User: Which surface of Ala-tRNA(Pro) hydrolase, from Alphaproteobacteria, does this 66-residue minibinder cover?

Target: MTSSREQALFSQLESLNIVTETHNHAAIFTVAEGEGQRKSRAGRHTKNLFLKDKAGAYVLICAVNDTQIRLNRLHKPLGTKRLSFGKPEALIEKLGVKPGSVTLFSIINDMGSEVRLVLDKALFSYERVWFHPLRNTASTAIYTKDILKFAKALNHEPTVIDFKALNEDSPLG

Starting binder: QIEVTEEMYDFLSQAEMYFEFALESIEDYENGEVDYEDFLDEFFFFAGLTEEFFSKFLDDFYKNNN

The predicted pose of the binder on its target:
Amino acid sequence: MTSSREQALFSQLESLNIVTETHNHAAIFTVAEGEGQRKSRAGRHTKNLFLKDKAGAYVLICAVNDTQIRLNRLHKPLGTKRLSFGKPEALIEKLGVKPGSVTLFSIINDMGSEVRLVLDKALFSYERVWFHPLRNTASTAIYTKDILKFAKALNHEPTVIDFKALNEDSPLG
Amino acid sequence: QIEVTEEMYDFLSQAEMYFEFALESIEDYENGEVDYEDFLDEFFFFAGLTEEFFSKFLDDFYKNNN
Repeated sequence: MTSSREQALFSQLESLNIVTETHNHAAIFTVAEGEGQRKSRAGRHTKNLFLKDKAGAYVLICAVNDTQIRLNRLHKPLGTKRLSFGKPEALIEKLGVKPGSVTLFSIINDMGSEVRLVLDKALFSYERVWFHPLRNTASTAIYTKDILKFAKALNHEPTVIDFKALNEDSPLG
Repeated sequence: QIEVTEEMYDFLSQAEMYFEFALESIEDYENGEVDYEDFLDEFFFFAGLTEEFFSKFLDDFYKNNN
């Protein structure tokens, strides 16, 4: 079913003059072709975590796909109680997406700004990054300079975290 | 030739992420940060997501290479 929410997302991006590129995931190719295509595409893939604490805080973390995130080390720098994954029911209620489709773009569904946005500093080392467009059957590239523009327009002023530096504070590392 | 999709890569990547968090939940219990019942809930939540996305990966693999 074509989602009216996905249409609203792209309308919002266009109204903000944010250029995007969307690739549907259904294309069939060989392993060699797929690796060539993935290496030649500009931009980095991301991972997106919907978290909660026991005090009622909700957090969306958007990070480069290979950034290491240690959940048990996040509450101190973020000023929350210990964080765990938000349950699917809360995810749908707060961000309007299913597990597997968590994305930066889902803040468009959080009209009350109830979910705190946290961005991986490493995102800004790349010119473009990929996020799901409210469905996990496609990926949409956005210029990293436009992430802040999108977040601010949607009243989600982000906290930026240097996860690499956070992990290097470990005595084992 | 083995045929793949971007969905297969995405499903596998998500399964891997949830698997790592399941392992972290064990560490949290062993460090005394959660009680046994909360640990079991958290662990099986992540294990369930791991299984879900790995199954989707396998389904796509069989569909595209059958």

Model: Its two helices cover strand residues Leu49 and Phe85 of the target, nearby Leu71, and the loops bearing Gly100 and His132. Its N-terminal segment follows the target from His25 to Val31. All structures and binding effects described here are computed, not measured. Each binder variant is compared with the template, the best design so far.

User: What does p.Asp28Gln do?

Model: It ranks worse. Asp28, in the binder's first helix, hydrogen-bonds to target Asn72 and forms a salt bridge with target Arg82. With glutamine, the binder cannot be placed reliably, suggesting that the charge or the shorter reach matters.

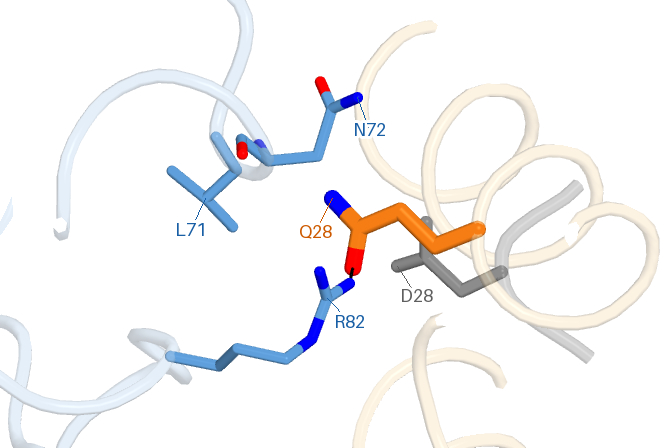
Substitution p.Asp28Gln, with the old side chain gray, the new one orange, and target Leu71, Asn72 and Arg82 blue. Only one of the repeated predictions is pictured each time, with dashes for its possible hydrogen bonds; the text counts only contacts that most of the models share.

User: And p.Ser13Tyr with p.Glu24Leu?

Model: Predicted affinity is about the same, so the template stays. Tyrosine rests against target Asn65, which serine only grazes. Leucine keeps glutamate's contact with target Arg70 but loses its hydrogen bonds to the Leu71 and Asn72 backbone. The effects may cancel, or both may be small.

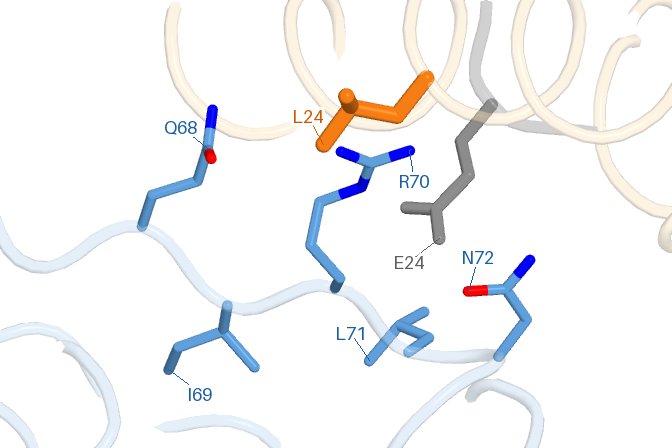
Substitution p.Glu24Leu beside target Arg70, Leu71 and Asn72.

User: How about p.Val4Phe?

Model: The ranking hardly moves. This binder loop residue keeps its backbone hydrogen bond with target Phe29 but loses valine's packing against Phe29 and Val31. The backbone pairing may matter more than the side chain's fit.

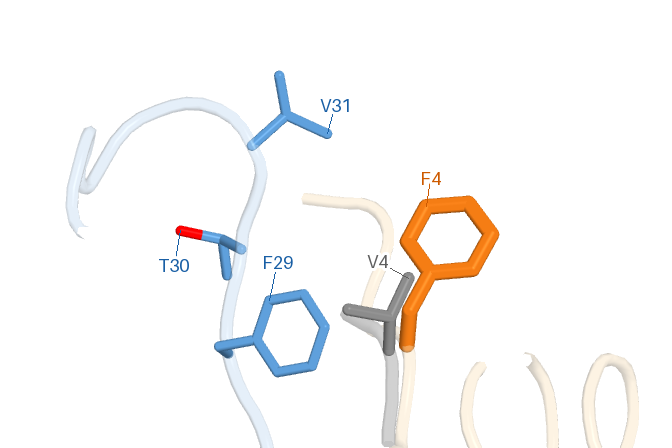
Substitution p.Val4Phe with target Phe29, Thr30 and Val31.

User: What happens with p.Glu24Ala?

Model: It ranks about level with the template. Alanine gives up glutamate's contacts with target Arg70, Leu71 and Asn72. Meanwhile, binder Phe21 reaches target Ile69 and binder Met17 leaves target Leu49. Glutamate seems to bring little net benefit here.

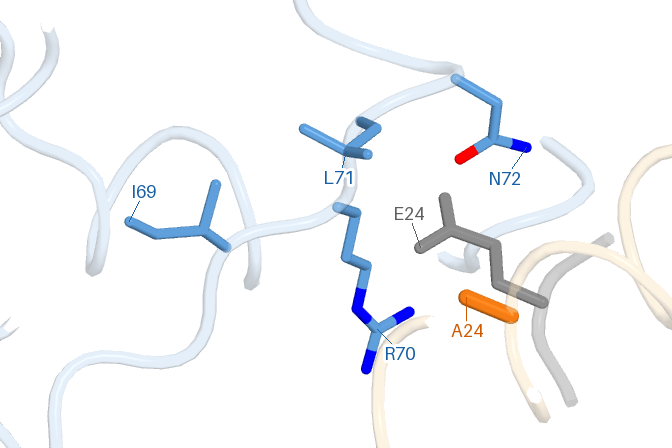
Substitution p.Glu24Ala facing target Ile69 through Asn72.

User: What of p.Asp10Leu plus p.Phe45Asp?

Model: This is a poorer predicted binder, with no dependable binding arrangement. In the template, Asp10 hydrogen-bonds to target His132, while Phe45, in the second helix, lies against target Phe85 and Lys87. Removing the polar partner or replacing the ring with a charge could each be responsible.

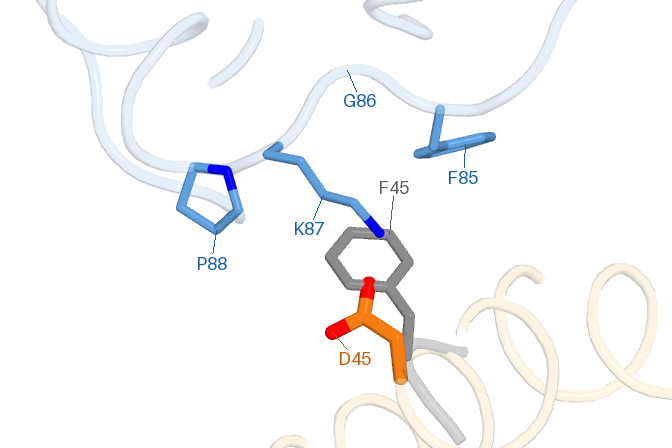
Substitution p.Phe45Asp, laid onto the earlier design's pose, near target Phe85 and Lys87.

User: And p.Val4Leu together with p.Asp10Glu?

Model: The pair ranks worse, and its placement is uncertain. Both substitutions preserve the chemistry but lengthen a side chain, one at target Phe29 and Val31, the other at target His132. Neither can be blamed separately.

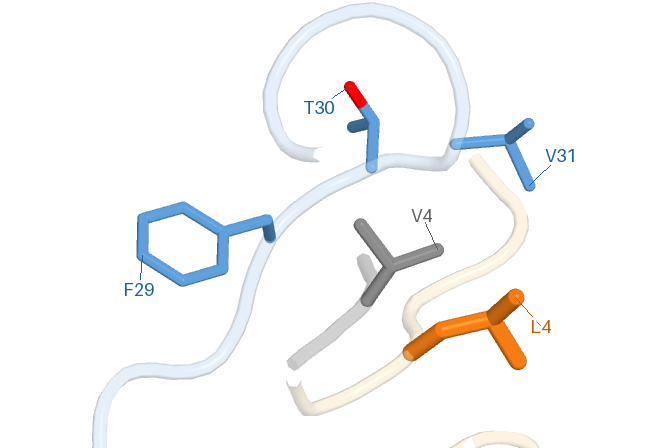
Substitution p.Val4Leu alongside target Phe29, Thr30 and Val31.

User: What does p.Asp10Gln do alone?

Model: Predicted affinity is lower. A longer, neutral amide replaces the carboxylate bonded to target His132, and no trustworthy pose emerges. This site may prefer an acidic partner.

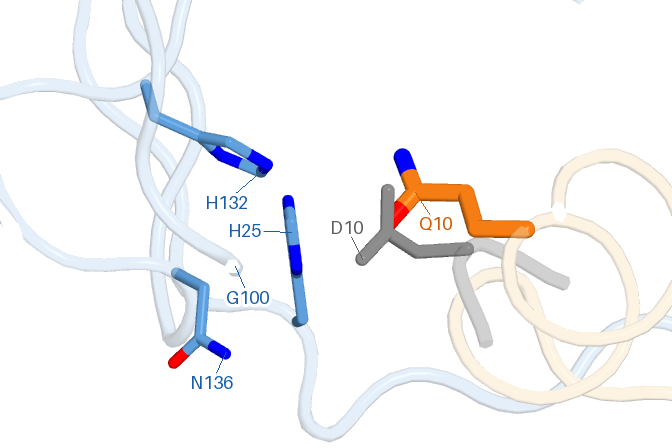
Substitution p.Asp10Gln among target His25, Gly100, His132 and Asn136.

User: How does p.Glu7Gln fare?

Model: It ranks far better and becomes the template. Glu7, early in the first helix, simply leans on target His25. Glutamine keeps that contact, pairs backbone to backbone with His25, hydrogen-bonds to the backbone of target Asn136 and touches Thr137. Binder Glu6 and Asp10 also gain contacts with His25, and binder Asp28 gains a salt bridge to target Arg70. Unlike a carboxylate, an amide can donate hydrogen bonds, which plausibly helps seat this end of the helix.

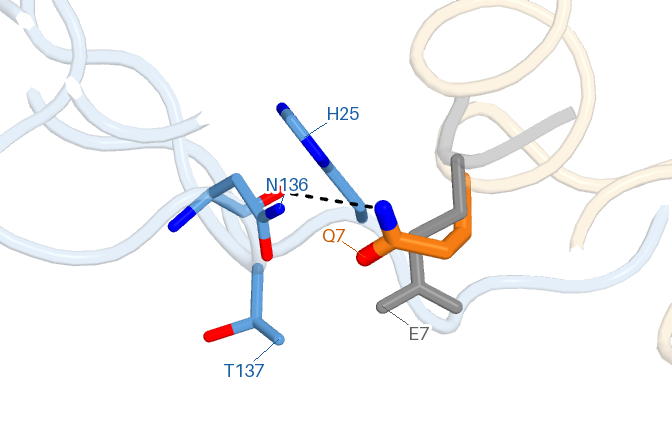
Substitution p.Glu7Gln with target His25, Asn136 and Thr137.

User: What about its neighbor, p.Glu6Asp?

Model: Predicted affinity is essentially unchanged. The shorter acid retains the backbone hydrogen bond and packing with target His25, as well as the salt bridge to target Arg41.

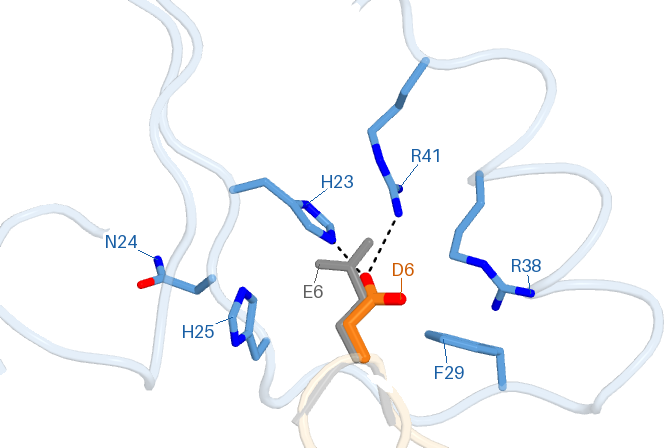
Substitution p.Glu6Asp near target His25, Arg38 and Arg41.

User: And p.Glu24Gln?

Model: This variant is a better predicted binder and is carried forward as the template. Glu24 has a salt bridge to target Arg70 and a hydrogen bond to the Leu71 backbone. Glutamine loses the bridge, stays against Arg70, and bonds to the backbones of both target Ile69 and Leu71. An amide, able to donate and accept, probably suits this exposed backbone better than a charge does.

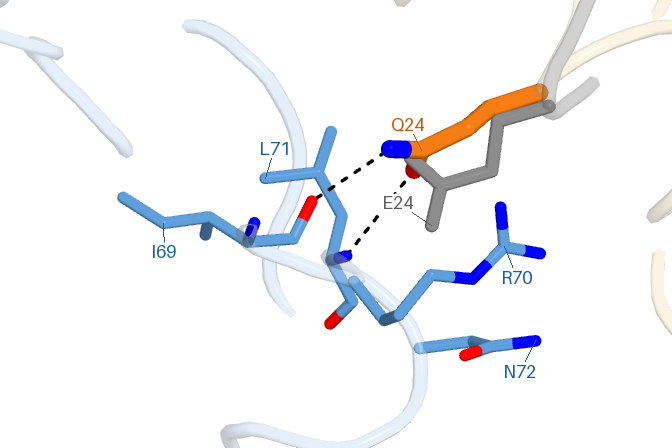
Substitution p.Glu24Gln beside target Ile69, Arg70 and Leu71.

User: What comes of p.Gln14Phe?

Model: It ranks far worse. Gln14, in the first helix, hydrogen-bonds to the backbone of target Gly100. Phenylalanine touches target Gly100 and His132 but cannot make that bond. A bulky ring may fit poorly between these loops, despite new contacts elsewhere with target Arg73 and Leu71.

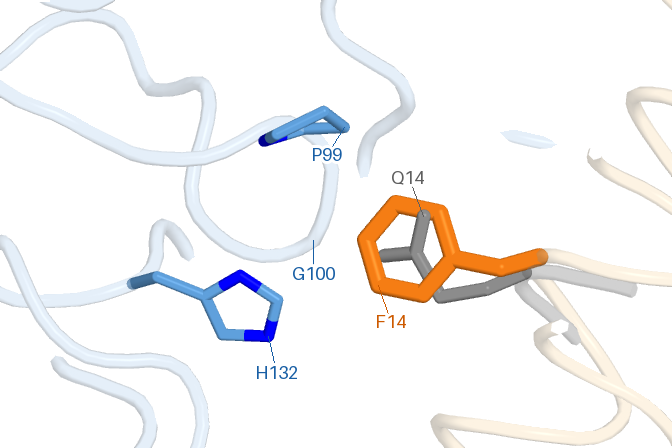
Substitution p.Gln14Phe with target Pro99, Gly100 and His132.

User: How about p.Glu42Ile in the second helix?

Model: Predicted affinity is lower. Glutamate only brushes target Ser84, and isoleucine finds no lasting partner. Binder Phe45 loses target Pro88, while binder Phe46 gains target Leu71. These small shifts do not clearly explain the result.

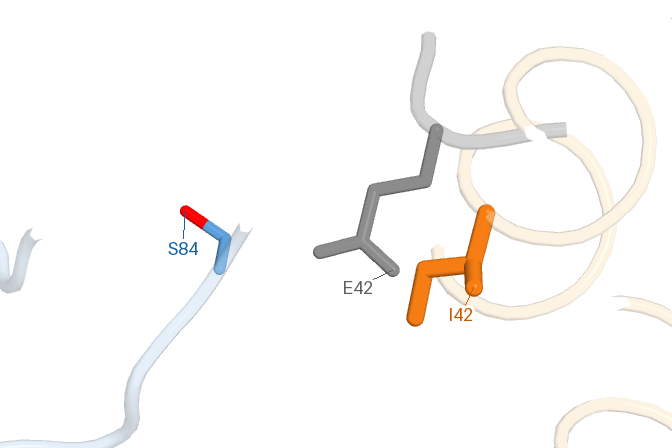
Substitution p.Glu42Ile near target Ser84.

User: And p.Leu49Ile?

Model: That makes a poorer predicted binder. Leu49, in the second helix, sits against target Pro99, and isoleucine loses that contact. Binder Met17 and Phe45 also part from the target's Leu49 and Pro88, respectively. Branching closer to the backbone may disturb the helix's fit.

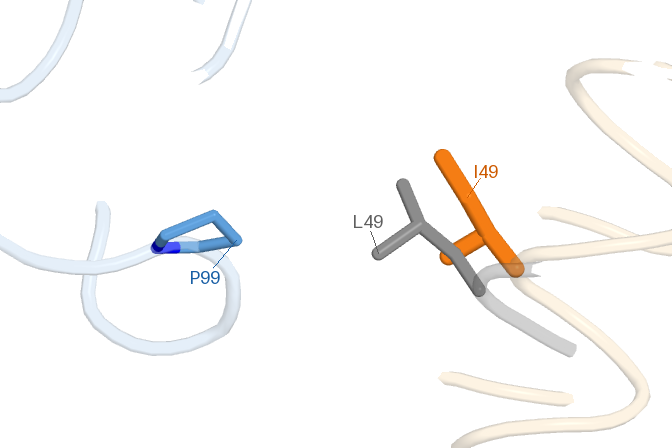
Substitution p.Leu49Ile near target Pro99.

User: What about p.Asp10Glu combined with p.Gln24Tyr?

Model: Together they rank far worse. Glu10 keeps aspartate's contacts with target His25 and His132. Tyr24 trades the backbone bonds to target Ile69 and Leu71 for a hydrogen bond to target Gln68, and binder Gln14 loses its bond to target Gly100. Tyrosine's bulk is a plausible cause, but the pair does not isolate it.

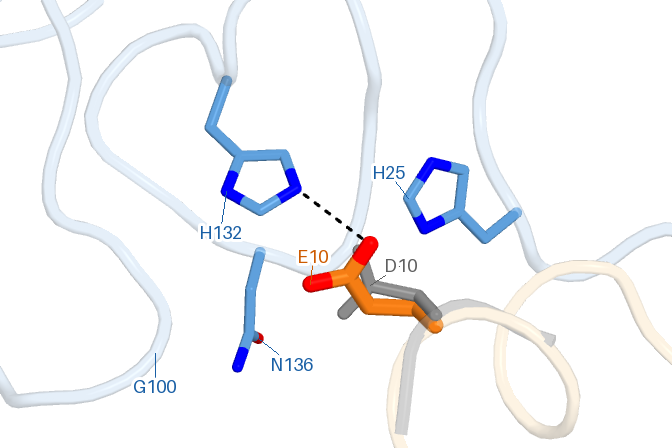
Substitution p.Asp10Glu among target His25, Gly100, His132 and Asn136.

User: How do p.Glu6Asn and p.Phe21Ile do together?

Model: The variant ranks worse. Asn6 holds on to target His25 and touches Phe29, but lacks glutamate's salt bridges to target Arg38 and Arg41. Ile21, in the first helix, still meets target Leu49 and Leu71 but no longer Phe85, which binder Asp41 now touches. Losing either the charge or the ring could matter.

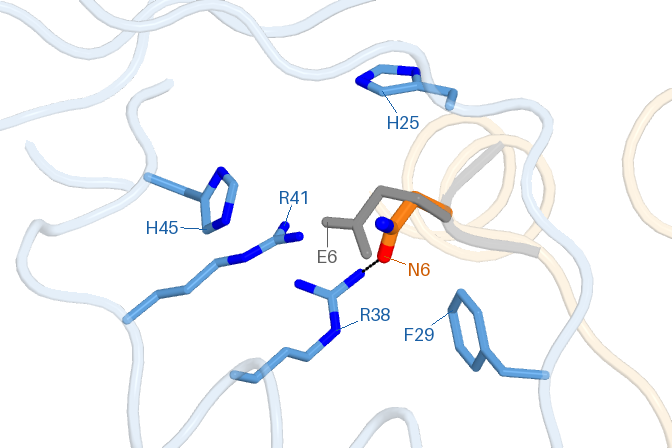
Substitution p.Glu6Asn with target His25, Phe29, Arg38 and Arg41.

User: What does p.Ile2Met do?

Model: It leaves the ranking much as it is. In the binder's N-terminal loop, isoleucine skims target Phe29 through Val31, whereas methionine settles against Val31. Binder Val34 also meets target Arg82, without evident benefit.

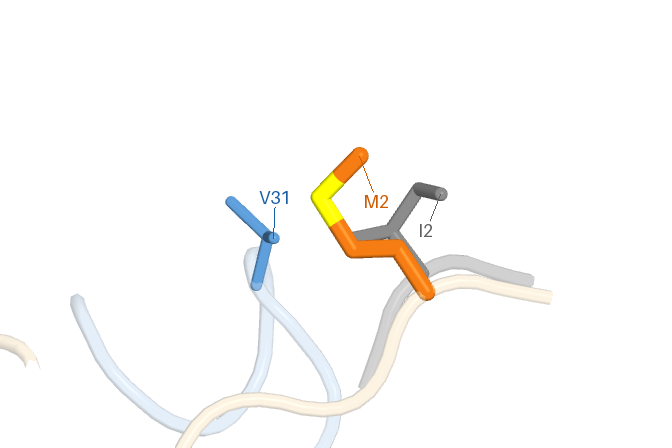
Substitution p.Ile2Met beside target Val31.

User: And p.Phe46Leu with p.Asn64Tyr?

Model: Predicted affinity is far higher, and both second-helix substitutions enter the template. Leucine keeps phenylalanine's contact with target Phe85, while tyrosine lies against target Ile28, which asparagine scarcely reaches. Binder Glu42 now meets target Ser84 and bonds to the Phe85 backbone, and binder Phe21 gains target Ile69. Binder Gln14 loses its bond to target Gly100, and Met17 its contact with target Leu49. Leucine may let the helix settle, and tyrosine may cover more nonpolar surface, but their contributions cannot be separated.

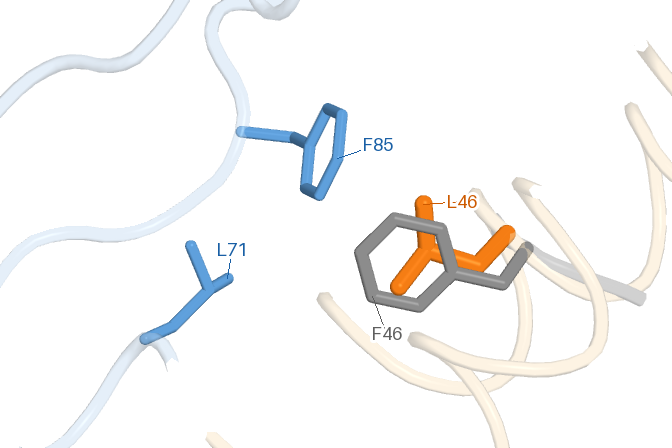
Substitution p.Phe46Leu with target Leu71 and Phe85.

User: What about p.Asp10Glu by itself?

Model: It ranks about the same, so Asp10 stays. Glutamate preserves the contact with target His25 and the hydrogen bond to His132, and binder Gln7 regains target Thr137. This tolerance hints that the accompanying substitutions hurt the earlier Glu10 variants, although the templates differ.

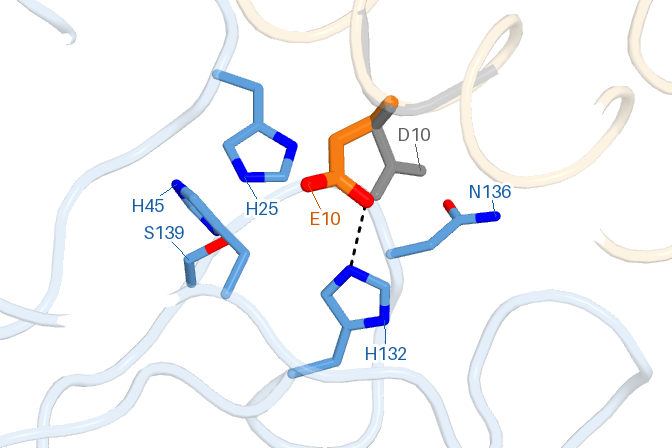
Substitution p.Asp10Glu near target His25, His45 and His132.

User: Which design ranks best overall?

Model: The one carrying p.Glu7Gln, p.Glu24Gln, p.Phe46Leu and p.Asn64Tyr. It ranks far better than the start, and its interface is confidently predicted.

Final binder: QIEVTEQMYDFLSQAEMYFEFALQSIEDYENGEVDYEDFLDEFFFLAGLTEEFFSKFLDDFYKYNN

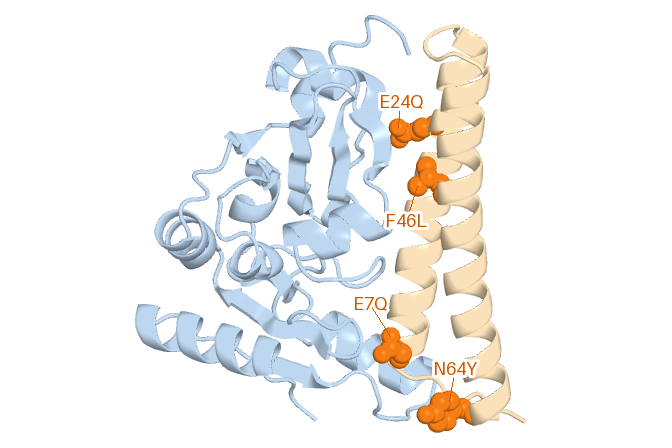
The whole final complex, with the target pale blue, the binder pale orange, and side chains that differ from the start as orange spheres.

User: What does this target want from a binder?

Model: The predictions favor glutamine at binder positions 7 and 24, where it bonds to target backbone at Asn136 and at Ile69 and Leu71. They favor acids elsewhere: aspartate at 28, facing target Asn72 and Arg82, and either acid at 10, facing target His132. Either acid also serves at 6.

The modelled nonpolar contacts center on binder Phe21, Phe45 and Leu46 around target Phe85, and binder Leu49 against target Pro99. Leu46 and Tyr64, which covers target Ile28, are favored as a pair. Larger side chains at binder positions 2 and 4 offer no predicted gain.

The predictions argue against glutamine at binder positions 10 or 28, phenylalanine at 14, and isoleucine at 42 or 49. Tyrosine at 24, asparagine at 6 and loss of the rings at 21 or 45 also look unfavorable, though that evidence comes only from paired substitutions.